Refining a nanobody against a DUF1652 domain-containing protein

The target is a DUF1652 domain-containing protein, and the sequence used here may represent just one domain of it. Its binding site combines a β-strand, the flanking loops and nearby helical surfaces.

Target sequence: MDTLTKAEIETALSARLPKCAVKCALNPDGSLSVTVTAHGMDQFTIANINRAHYHGVSGINRLVREIREEMVIARQSFWLSSVG

Starting nanobody sequence: QVQLVESGGGVVQPGRSLRLSCAASGFISSGSIMGWYRQAPGKQRELVASIDIDDGSLNYADSVKGRFTISRDNSKNTMYLQMNSLKPEDTAVYYCAKITRFLDSIVFYWGQGTQVTVSS

A model of the two together, with the target as the first chain:
Amino acid sequence: MDTLTKAEIETALSARLPKCAVKCALNPDGSLSVTVTAHGMDQFTIANINRAHYHGVSGINRLVREIREEMVIARQSFWLSSVG
Amino acid sequence: QVQLVESGGGVVQPGRSLRLSCAASGFISSGSIMGWYRQAPGKQRELVASIDIDDGSLNYADSVKGRFTISRDNSKNTMYLQMNSLKPEDTAVYYCAKITRFLDSIVFYWGQGTQVTVSS
């Protein structure tokens, strides 16, 4: 994804996260911000992702896995904290 | 499962006050920052005020210093923004945010937003 346009990254992420609305922004320093809206959880933004750490299609797949893991963690934290 | 709920927005005249509340359901872990951001139509979302959960350090945007006060009630798991001397340029949707670490980056969790409109 370090060689892709914002539109290409957004399309690739959206295709791999079909139950989510995904929006991307390229920051002036070349870093990427990704905003995810998923049913049943707060909207979240992962800010200032270093694109140099995510190469090509495997970089897209890595980021998708990390986003999915964050969503799992966020939902689990909510369940643990709902006592009361 | 929504974790952040803002309230207290409304329509007020210049010079008046409003108090925003953000009810957080769930645990706010060590290393988190809680804050208020705002977004006017056609503009980027900007920091208004934030509080570091660990040491209580406060940050304010220059445009609100001396007029706005962020505070937190740990017994109610609620964050507040007291907005005094409101001006038309304070008109925006105000978002409660939780900021925490995500690998090598930062993740923001956003509430739904509450509208504040300052007009004569």
């Amino acid at each position: 994804m370090d060689t892709l346009t914002k539109a290409e990254i957004e399309t690739a992420l959206s295709a791999r996260l079909p139950k989510c609305a995904v929006k991307c922004a390229l920051n002036p320093d070349g870093s990427l911000s990704v905003t995810v809206t998923a049913h049943g959880m707060d909207q979240f933004t992962i800010a200032n992702i270093n694109r140099a750490h995510y190469h090509g299609v495997s970089g897209i797949n890595r980021l998708v896995r990390e986003i999915r893991e964050e969503m799992v963690i966020a939902r689990q934290s909510f369940w643990l904290s709902s006592v009361g | 499962q929504v974790q952040l709920v803002e309230s207290g927005g409304g329509v007020v005249q210049p010079g008046r006050s409003l108090r925003l509340s953000c009810a957080a359901s769930g645990f706010i872990s060590s290393g988190s920052i809680m804050g208020w951001y705002r977004q006017a139509p056609g503009k980027q979302r900007e920091l208004v005020a934030s509080i570091d959960i660990d040491d209580g350090s406060l940050n304010y945007a220059d445009s609100v210093k001396g007029r706005f006060t962020i505070s937190r009630d740990n017994s109610k798991n609620t964050m507040y923004l007291q907005m005094n001397s409101l001006k038309p340029e304070d008109t925006a949707v105000y978002y409660c945010a939780k900021i925490t670490r995500f690998l090598d980056s930062i993740v923001f969790y956003w509430g739904q937003g509450t509208q504040v409109t300052v007009s004569s």

In the starting model, the binder's third hypervariable loop, CDR3, and the framework just after it run alongside the target strand, Phe44 to Ala47. CDR3 also reaches the target helix carrying Glu66 and Glu70. Residues are numbered sequentially along each chain, without an antibody numbering scheme.

All structures and effects come from comparing computed predictions, and none is measured. Each mutant is made from, and judged against, the best design so far, called the incumbent.

1. Due to p.Val107Thr in CDR3, the predicted interaction is severely undermined. Val107 rests against target Phe44, whereas the mutant cannot be placed reliably on the target. Threonine has nearly the shape of valine but trades a methyl group for a hydroxyl, so the likely problem is polarity in a spot that prefers hydrocarbon.

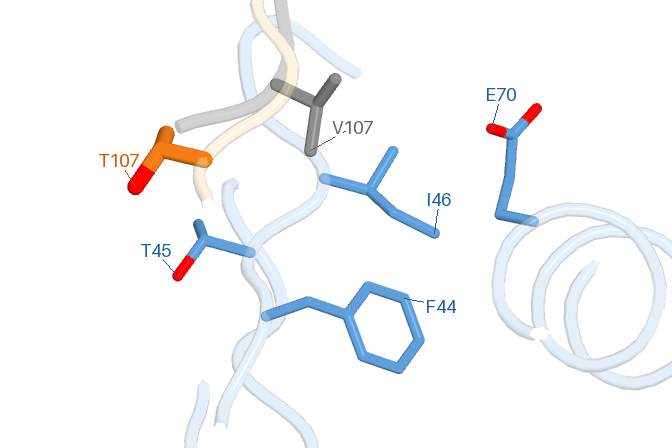
The p.Val107Thr site, with the old side chain in gray, the new one in orange, and target Phe44, Thr45, Ile46 and Glu70 in blue. These views use one predicted model apiece and draw its polar contacts as dashes; the text goes by what most predictions agree on, which may be fewer bonds.

2. In the mutant combining p.Asp104Arg and p.Val107Tyr, both in CDR3, the binder's modelled hold is far weaker. Beforehand, Asp104 grazes target His53 and Val107 meets target Phe44; afterwards, no dependable arrangement emerges. The charge reversal, the bulky ring or both could be responsible.

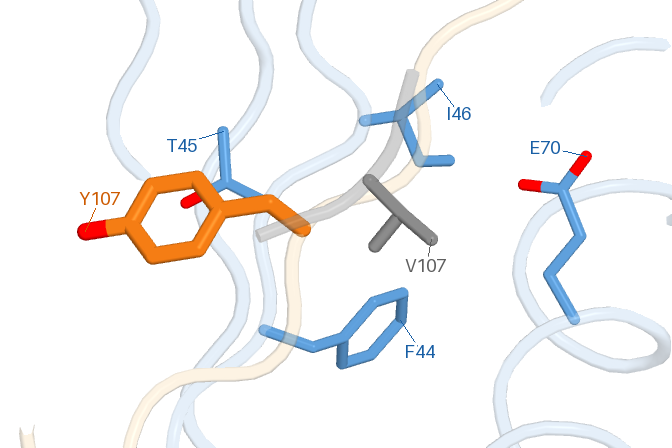
The p.Val107Tyr mutation beside target Phe44, Thr45, Ile46 and Glu70.

3. The CDR3 mutant p.Phe108Ala is predicted to bind much worse. Phe108 makes a main-chain hydrogen bond with target Thr45 and lies against target Ala47, but with alanine the binder's placement becomes uncertain. Alanine keeps the same backbone groups, which suggests that the ring matters, perhaps by covering the paired strands.

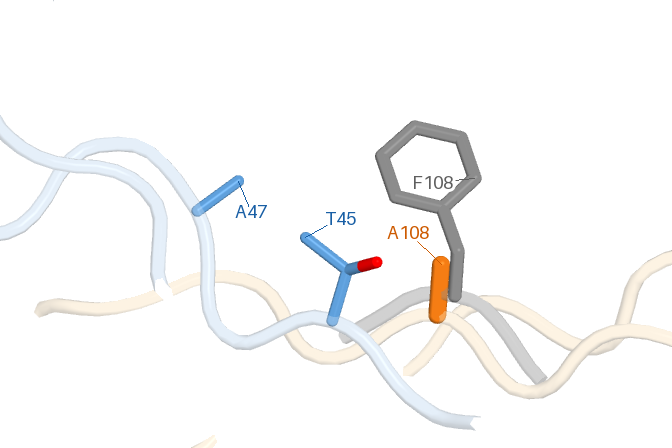
The p.Phe108Ala mutation with target Thr45 and Ala47.

4. For p.Phe102Asn in CDR3, the computed interface is far poorer. Phe102 bridges target Ile46 on the strand and Glu66 and Glu70 on the helix, while the mutant has no convincing bound position. A short polar amide probably cannot replace a ring against isoleucine and the hydrocarbon portions of the glutamates.

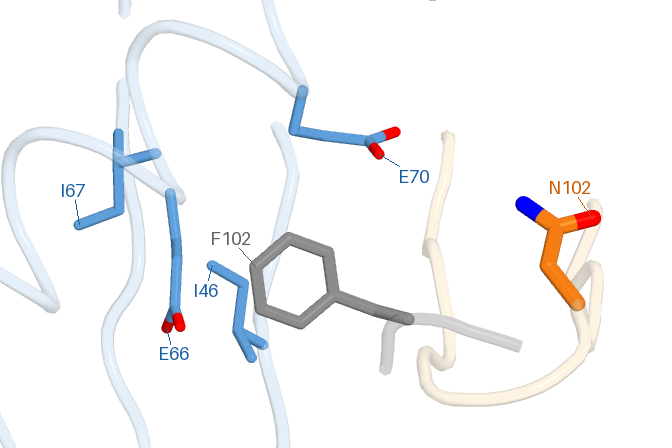
The p.Phe102Asn mutant overlaid on the earlier design's pose, with target Ile46, Glu66, Ile67 and Glu70.

5. Within the binder's CDR1 loop, p.Gly26Asp disfavors predicted binding. Gly26 only brushes target Ser81, yet the aspartate mutant cannot be positioned with confidence. So faint a contact does not explain the loss, though the added negative charge may contribute.

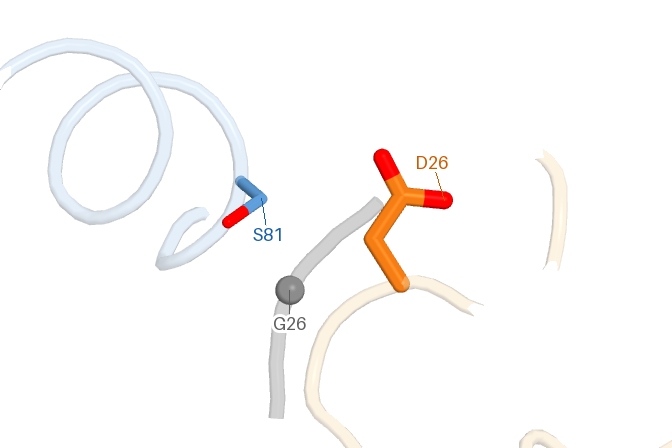
The p.Gly26Asp mutant overlaid on the earlier design's pose, near target Ser81.

6. Due to p.Gly26Ile in CDR1, the modelled interaction is reinforced, and this mutant replaces the starting design as the incumbent. Isoleucine, like glycine, only skims target Ser81, so the contacts offer no clear explanation. A larger nonpolar side chain may simply suit this helical edge of the site.

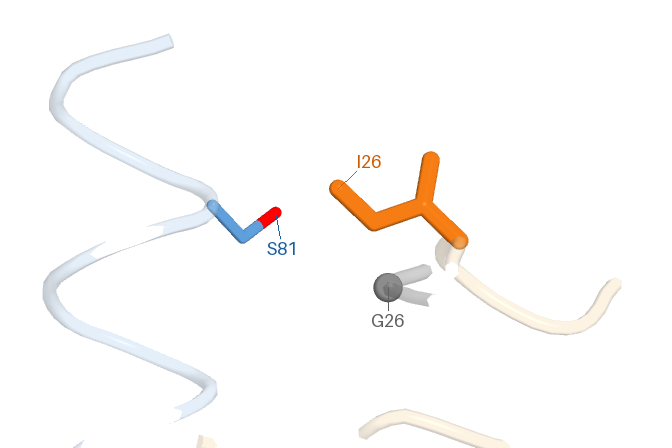
The p.Gly26Ile mutation beside target Ser81.

7. In the CDR3 mutant p.Phe102Leu, the binder's predicted hold is much weaker. Where phenylalanine presses on target Ile46, Glu66 and Glu70, leucine manages only a glancing contact with Glu70. Hydrophobicity alone seems insufficient, and the ring's reach and flat face probably count too.

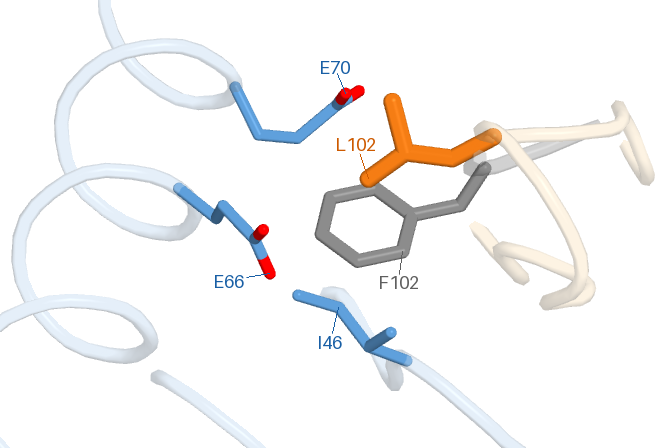
The p.Phe102Leu mutation with target Ile46, Glu66 and Glu70.

8. The mutant carrying p.Ile106Asp and p.Val107Ala in CDR3 is expected to bind far worse. In the incumbent, Ile106 pairs its backbone with target Ala47 and Val107 contacts target Phe44; the mutant yields no trustworthy complex. Adding charge beside the strand and trimming a nonpolar contact could each be costly, but their effects cannot be separated.

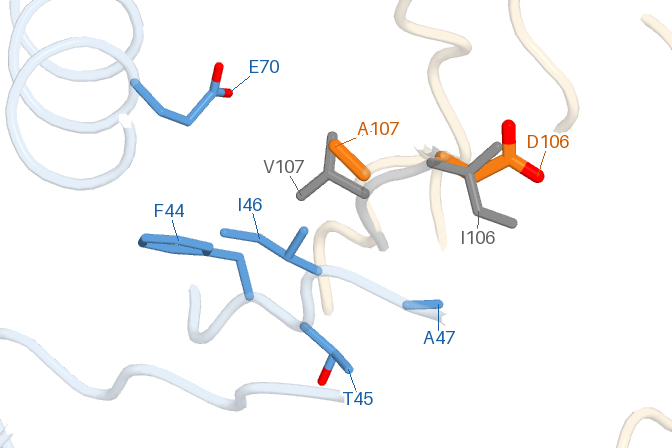
The p.Ile106Asp and p.Val107Ala mutations overlaid on the earlier design's pose, with target Phe44 to Ala47 and Glu70.

9. For p.Ser105Gly in CDR3, predicted binding at the interface is worse. Ser105 hydrogen-bonds to the backbone of target Ala47, whereas glycine keeps no consistent contact. Losing the hydroxyl probably removes an anchor at the end of the strand, and glycine may also loosen the loop.

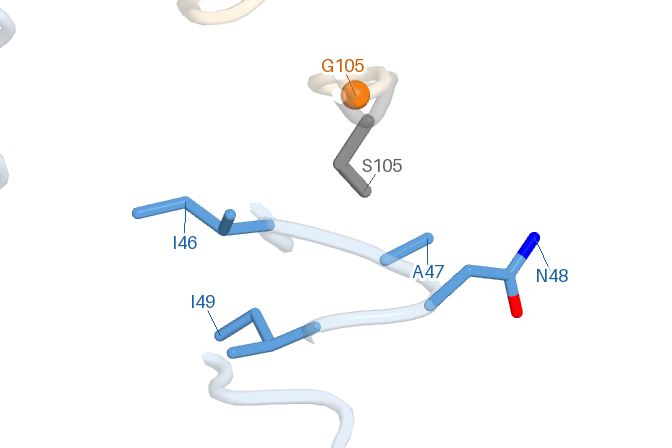
The p.Ser105Gly mutation with target Ile46, Ala47, Asn48 and Ile49.

10. Within CDR3, p.Asp104Leu strongly disfavors modelled binding. Asp104 makes only marginal contact with target His53, yet leucine leaves the binder without a well-defined placement. That contact hardly accounts for the result; aspartate may instead help shape the loop or suit a water-exposed position.

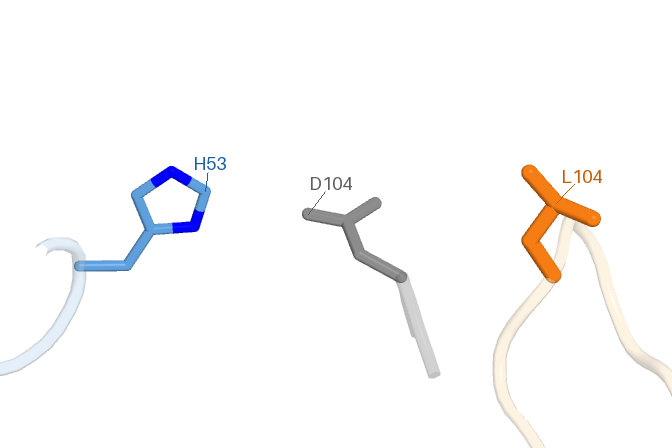
The p.Asp104Leu mutant overlaid on the earlier design's pose, near target His53.

11. Due to p.Phe102Met in CDR3, the computed interaction is undermined. Methionine retains the contact with target Ile46 but gives up Glu66 and Glu70. Its long, flexible chain appears to replace part of the ring's packing, which may explain why it costs less than leucine or asparagine.

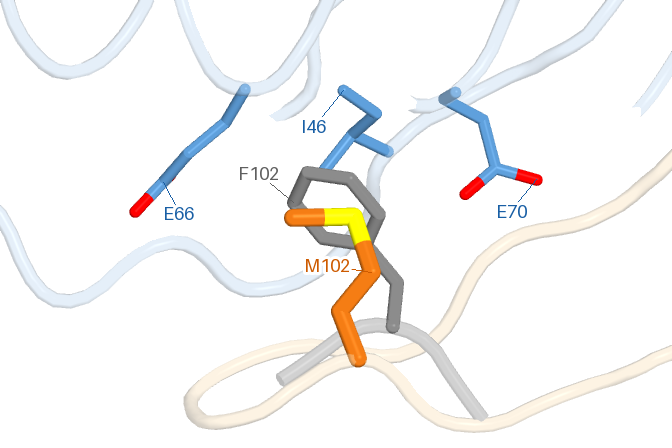
The p.Phe102Met mutation with target Ile46, Glu66 and Glu70.

12. With p.Ile26Asp in CDR1 and p.Phe102Met in CDR3, the binder's predicted hold is far weaker. Met102 again keeps only target Ile46, while Asp26 grazes target Ser77 as well as Ser81. Binder Gln1 gains a main-chain hydrogen bond with target Ala74, and binder Gln3 loses its backbone hydrogen bond to target Asp42. Since p.Phe102Met alone costs less, aspartate probably adds a penalty, in keeping with mutant 5.

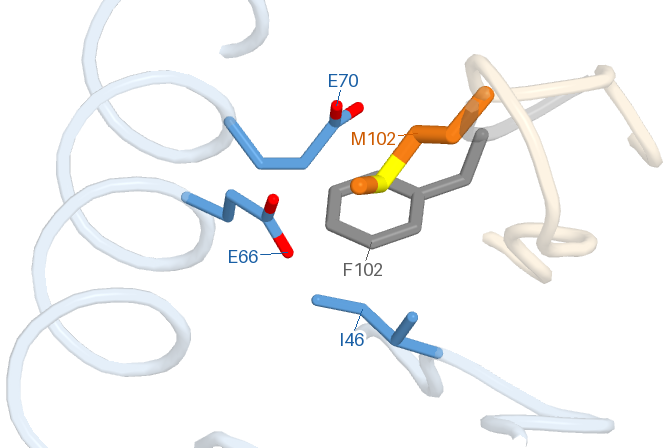
The p.Phe102Met site of the double mutant, with target Ile46, Glu66 and Glu70.

13. The CDR1 mutant p.Ile26Arg is predicted to bind about equally well, so the incumbent keeps Ile26. In place of a light touch on target Ser81, arginine hydrogen-bonds to the backbone of target Ala74 and leans on target Phe78. Binder Tyr109 also gains contact with target Asp42. The cost of ordering and partly dehydrating a long, charged side chain may cancel these gains.

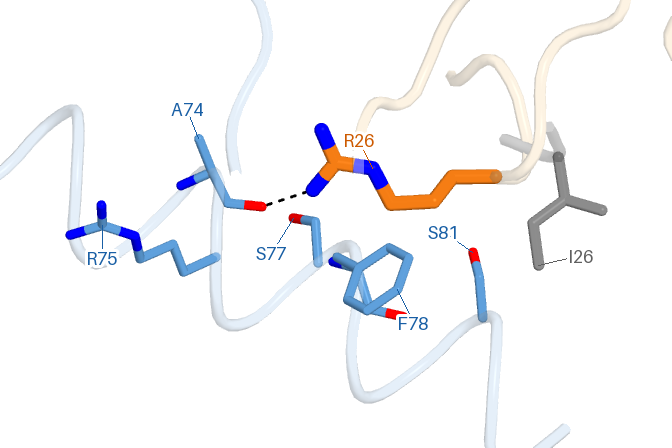
The p.Ile26Arg mutation with target Ala74, Arg75, Ser77, Phe78 and Ser81.

14. For p.Ser105Val in CDR3, the modelled interface is much poorer. Valine exchanges serine's hydrogen bond to target Ala47 for packing against target Ile46 and Ile49. Meanwhile, binder Val107 loses target Phe44, and binder Gln1 loses target Phe78. Accommodating the branched side chain may shift the binder, so that new local contacts come at the expense of others.

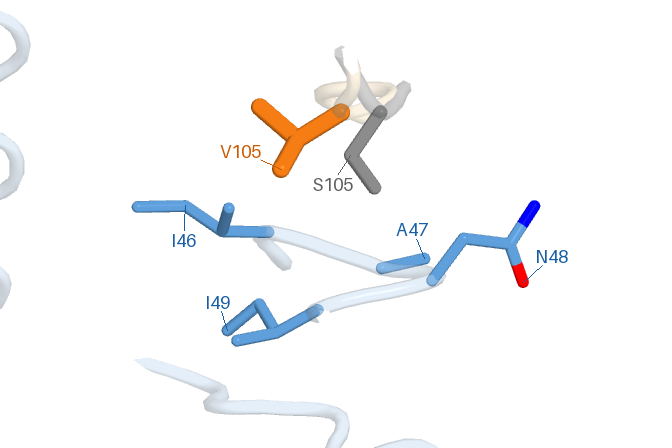
The p.Ser105Val mutation with target Ile46, Ala47, Asn48 and Ile49.

15. Within CDR3, p.Ile106Leu and p.Val107Ile together favor predicted binding, and both join Ile26 in the incumbent. Leu106 preserves the backbone pairing with target Ala47. Ile107 keeps valine's contact with target Phe44 and also reaches target Ile46 and Glu70. Its extra carbon plausibly fills space between strand and helix, although neither mutation is tested alone and the credit belongs to the pair.

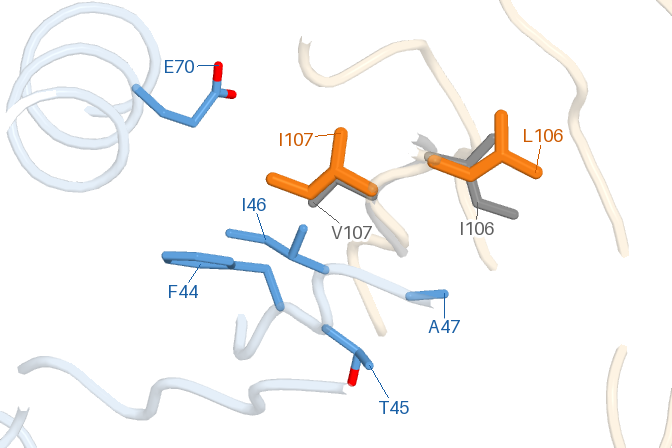
The p.Ile106Leu and p.Val107Ile mutations with target Phe44 to Ala47 and Glu70.

16. Due to p.Leu103Gly in CDR3, the predicted interaction is reinforced, and the mutation is carried into the incumbent. Leu103 lies against target Glu66, whereas glycine has no lasting contact, so direct packing here cannot explain the gain. Glycine's backbone freedom may let neighboring Phe102 settle more comfortably.

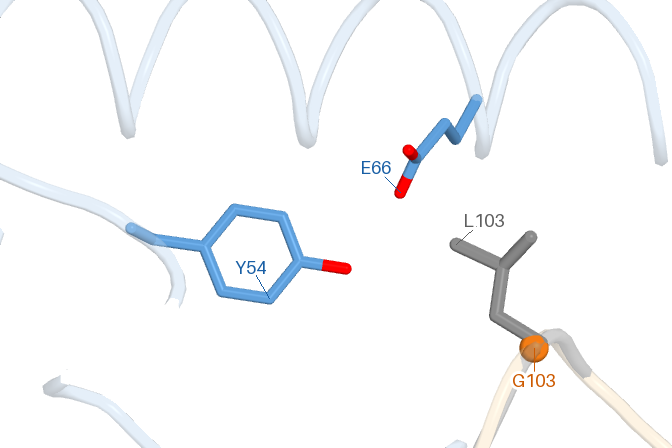
The p.Leu103Gly mutation with target Tyr54 and Glu66.

17. In the mutant pairing p.Ile26Gly in CDR1 with p.Phe108Ser in CDR3, the binder's computed hold is far weaker. Ile26 by now nestles against target Ser77 and Ser81, and glycine loses both. Ser108 keeps the main-chain bond with target Thr45 but not the packing against Ala47, while binder Phe102 loses its contacts with target Leu63 and Ile67. Mutants 3 and 6 suggest that both mutations contribute, in unknown shares.

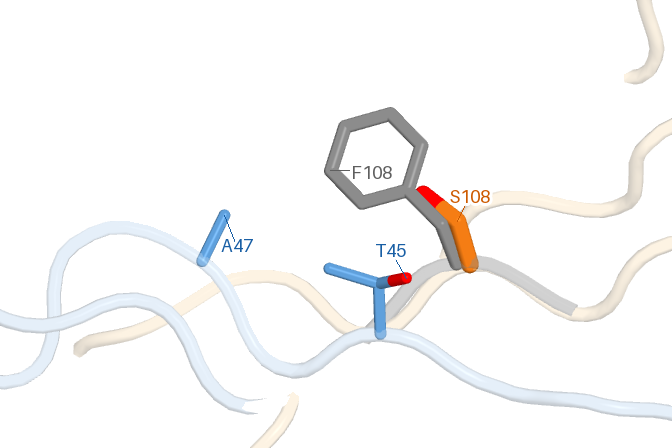
The p.Phe108Ser mutation with target Thr45 and Ala47.

The best design overall is mutant 16, which carries p.Gly26Ile, p.Leu103Gly, p.Ile106Leu and p.Val107Ile. It is predicted to bind far better than the starting nanobody, and its interface is modelled with confidence.

Final sequence: QVQLVESGGGVVQPGRSLRLSCAASIFISSGSIMGWYRQAPGKQRELVASIDIDDGSLNYADSVKGRFTISRDNSKNTMYLQMNSLKPEDTAVYYCAKITRFGDSLIFYWGQGTQVTVSS

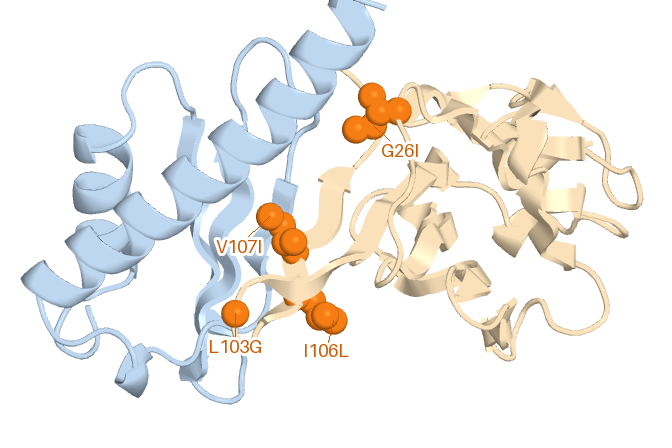
The final complex, with the target in pale blue, the binder in pale orange and side chains that differ from the start as orange spheres.

The predictions favor a binder that pairs with the target strand and packs the surface between strand and helix. Binder Leu106, Phe108 and Trp110 make main-chain hydrogen bonds with target Ala47, Thr45 and Gln43, respectively. Binder Tyr109 hydrogen-bonds to target Glu70, and the binder's N-terminal residues engage target Gly40, Asp42, Ala74 and Phe78, although these positions and Trp110 are never varied.

Among the side chains tried, the models prefer phenylalanine at binder position 102, spanning target Ile46, Leu63, Glu66, Ile67 and Glu70, and again at 108, over target Ala47. Binder position 107 suits an aliphatic residue against target Phe44, with isoleucine alongside Leu106 faring best. The intervening loop does best with Gly103, Asp104 and a small hydrogen-bonding serine at 105, while position 26 accepts isoleucine or arginine.

The predictions argue against removing the ring at binder position 102 or 108, putting a polar group at 107, or replacing Ser105 with glycine or valine. They also disfavor leucine at 104 and aspartate at 26, even though both positions lie at the fringe of the interface.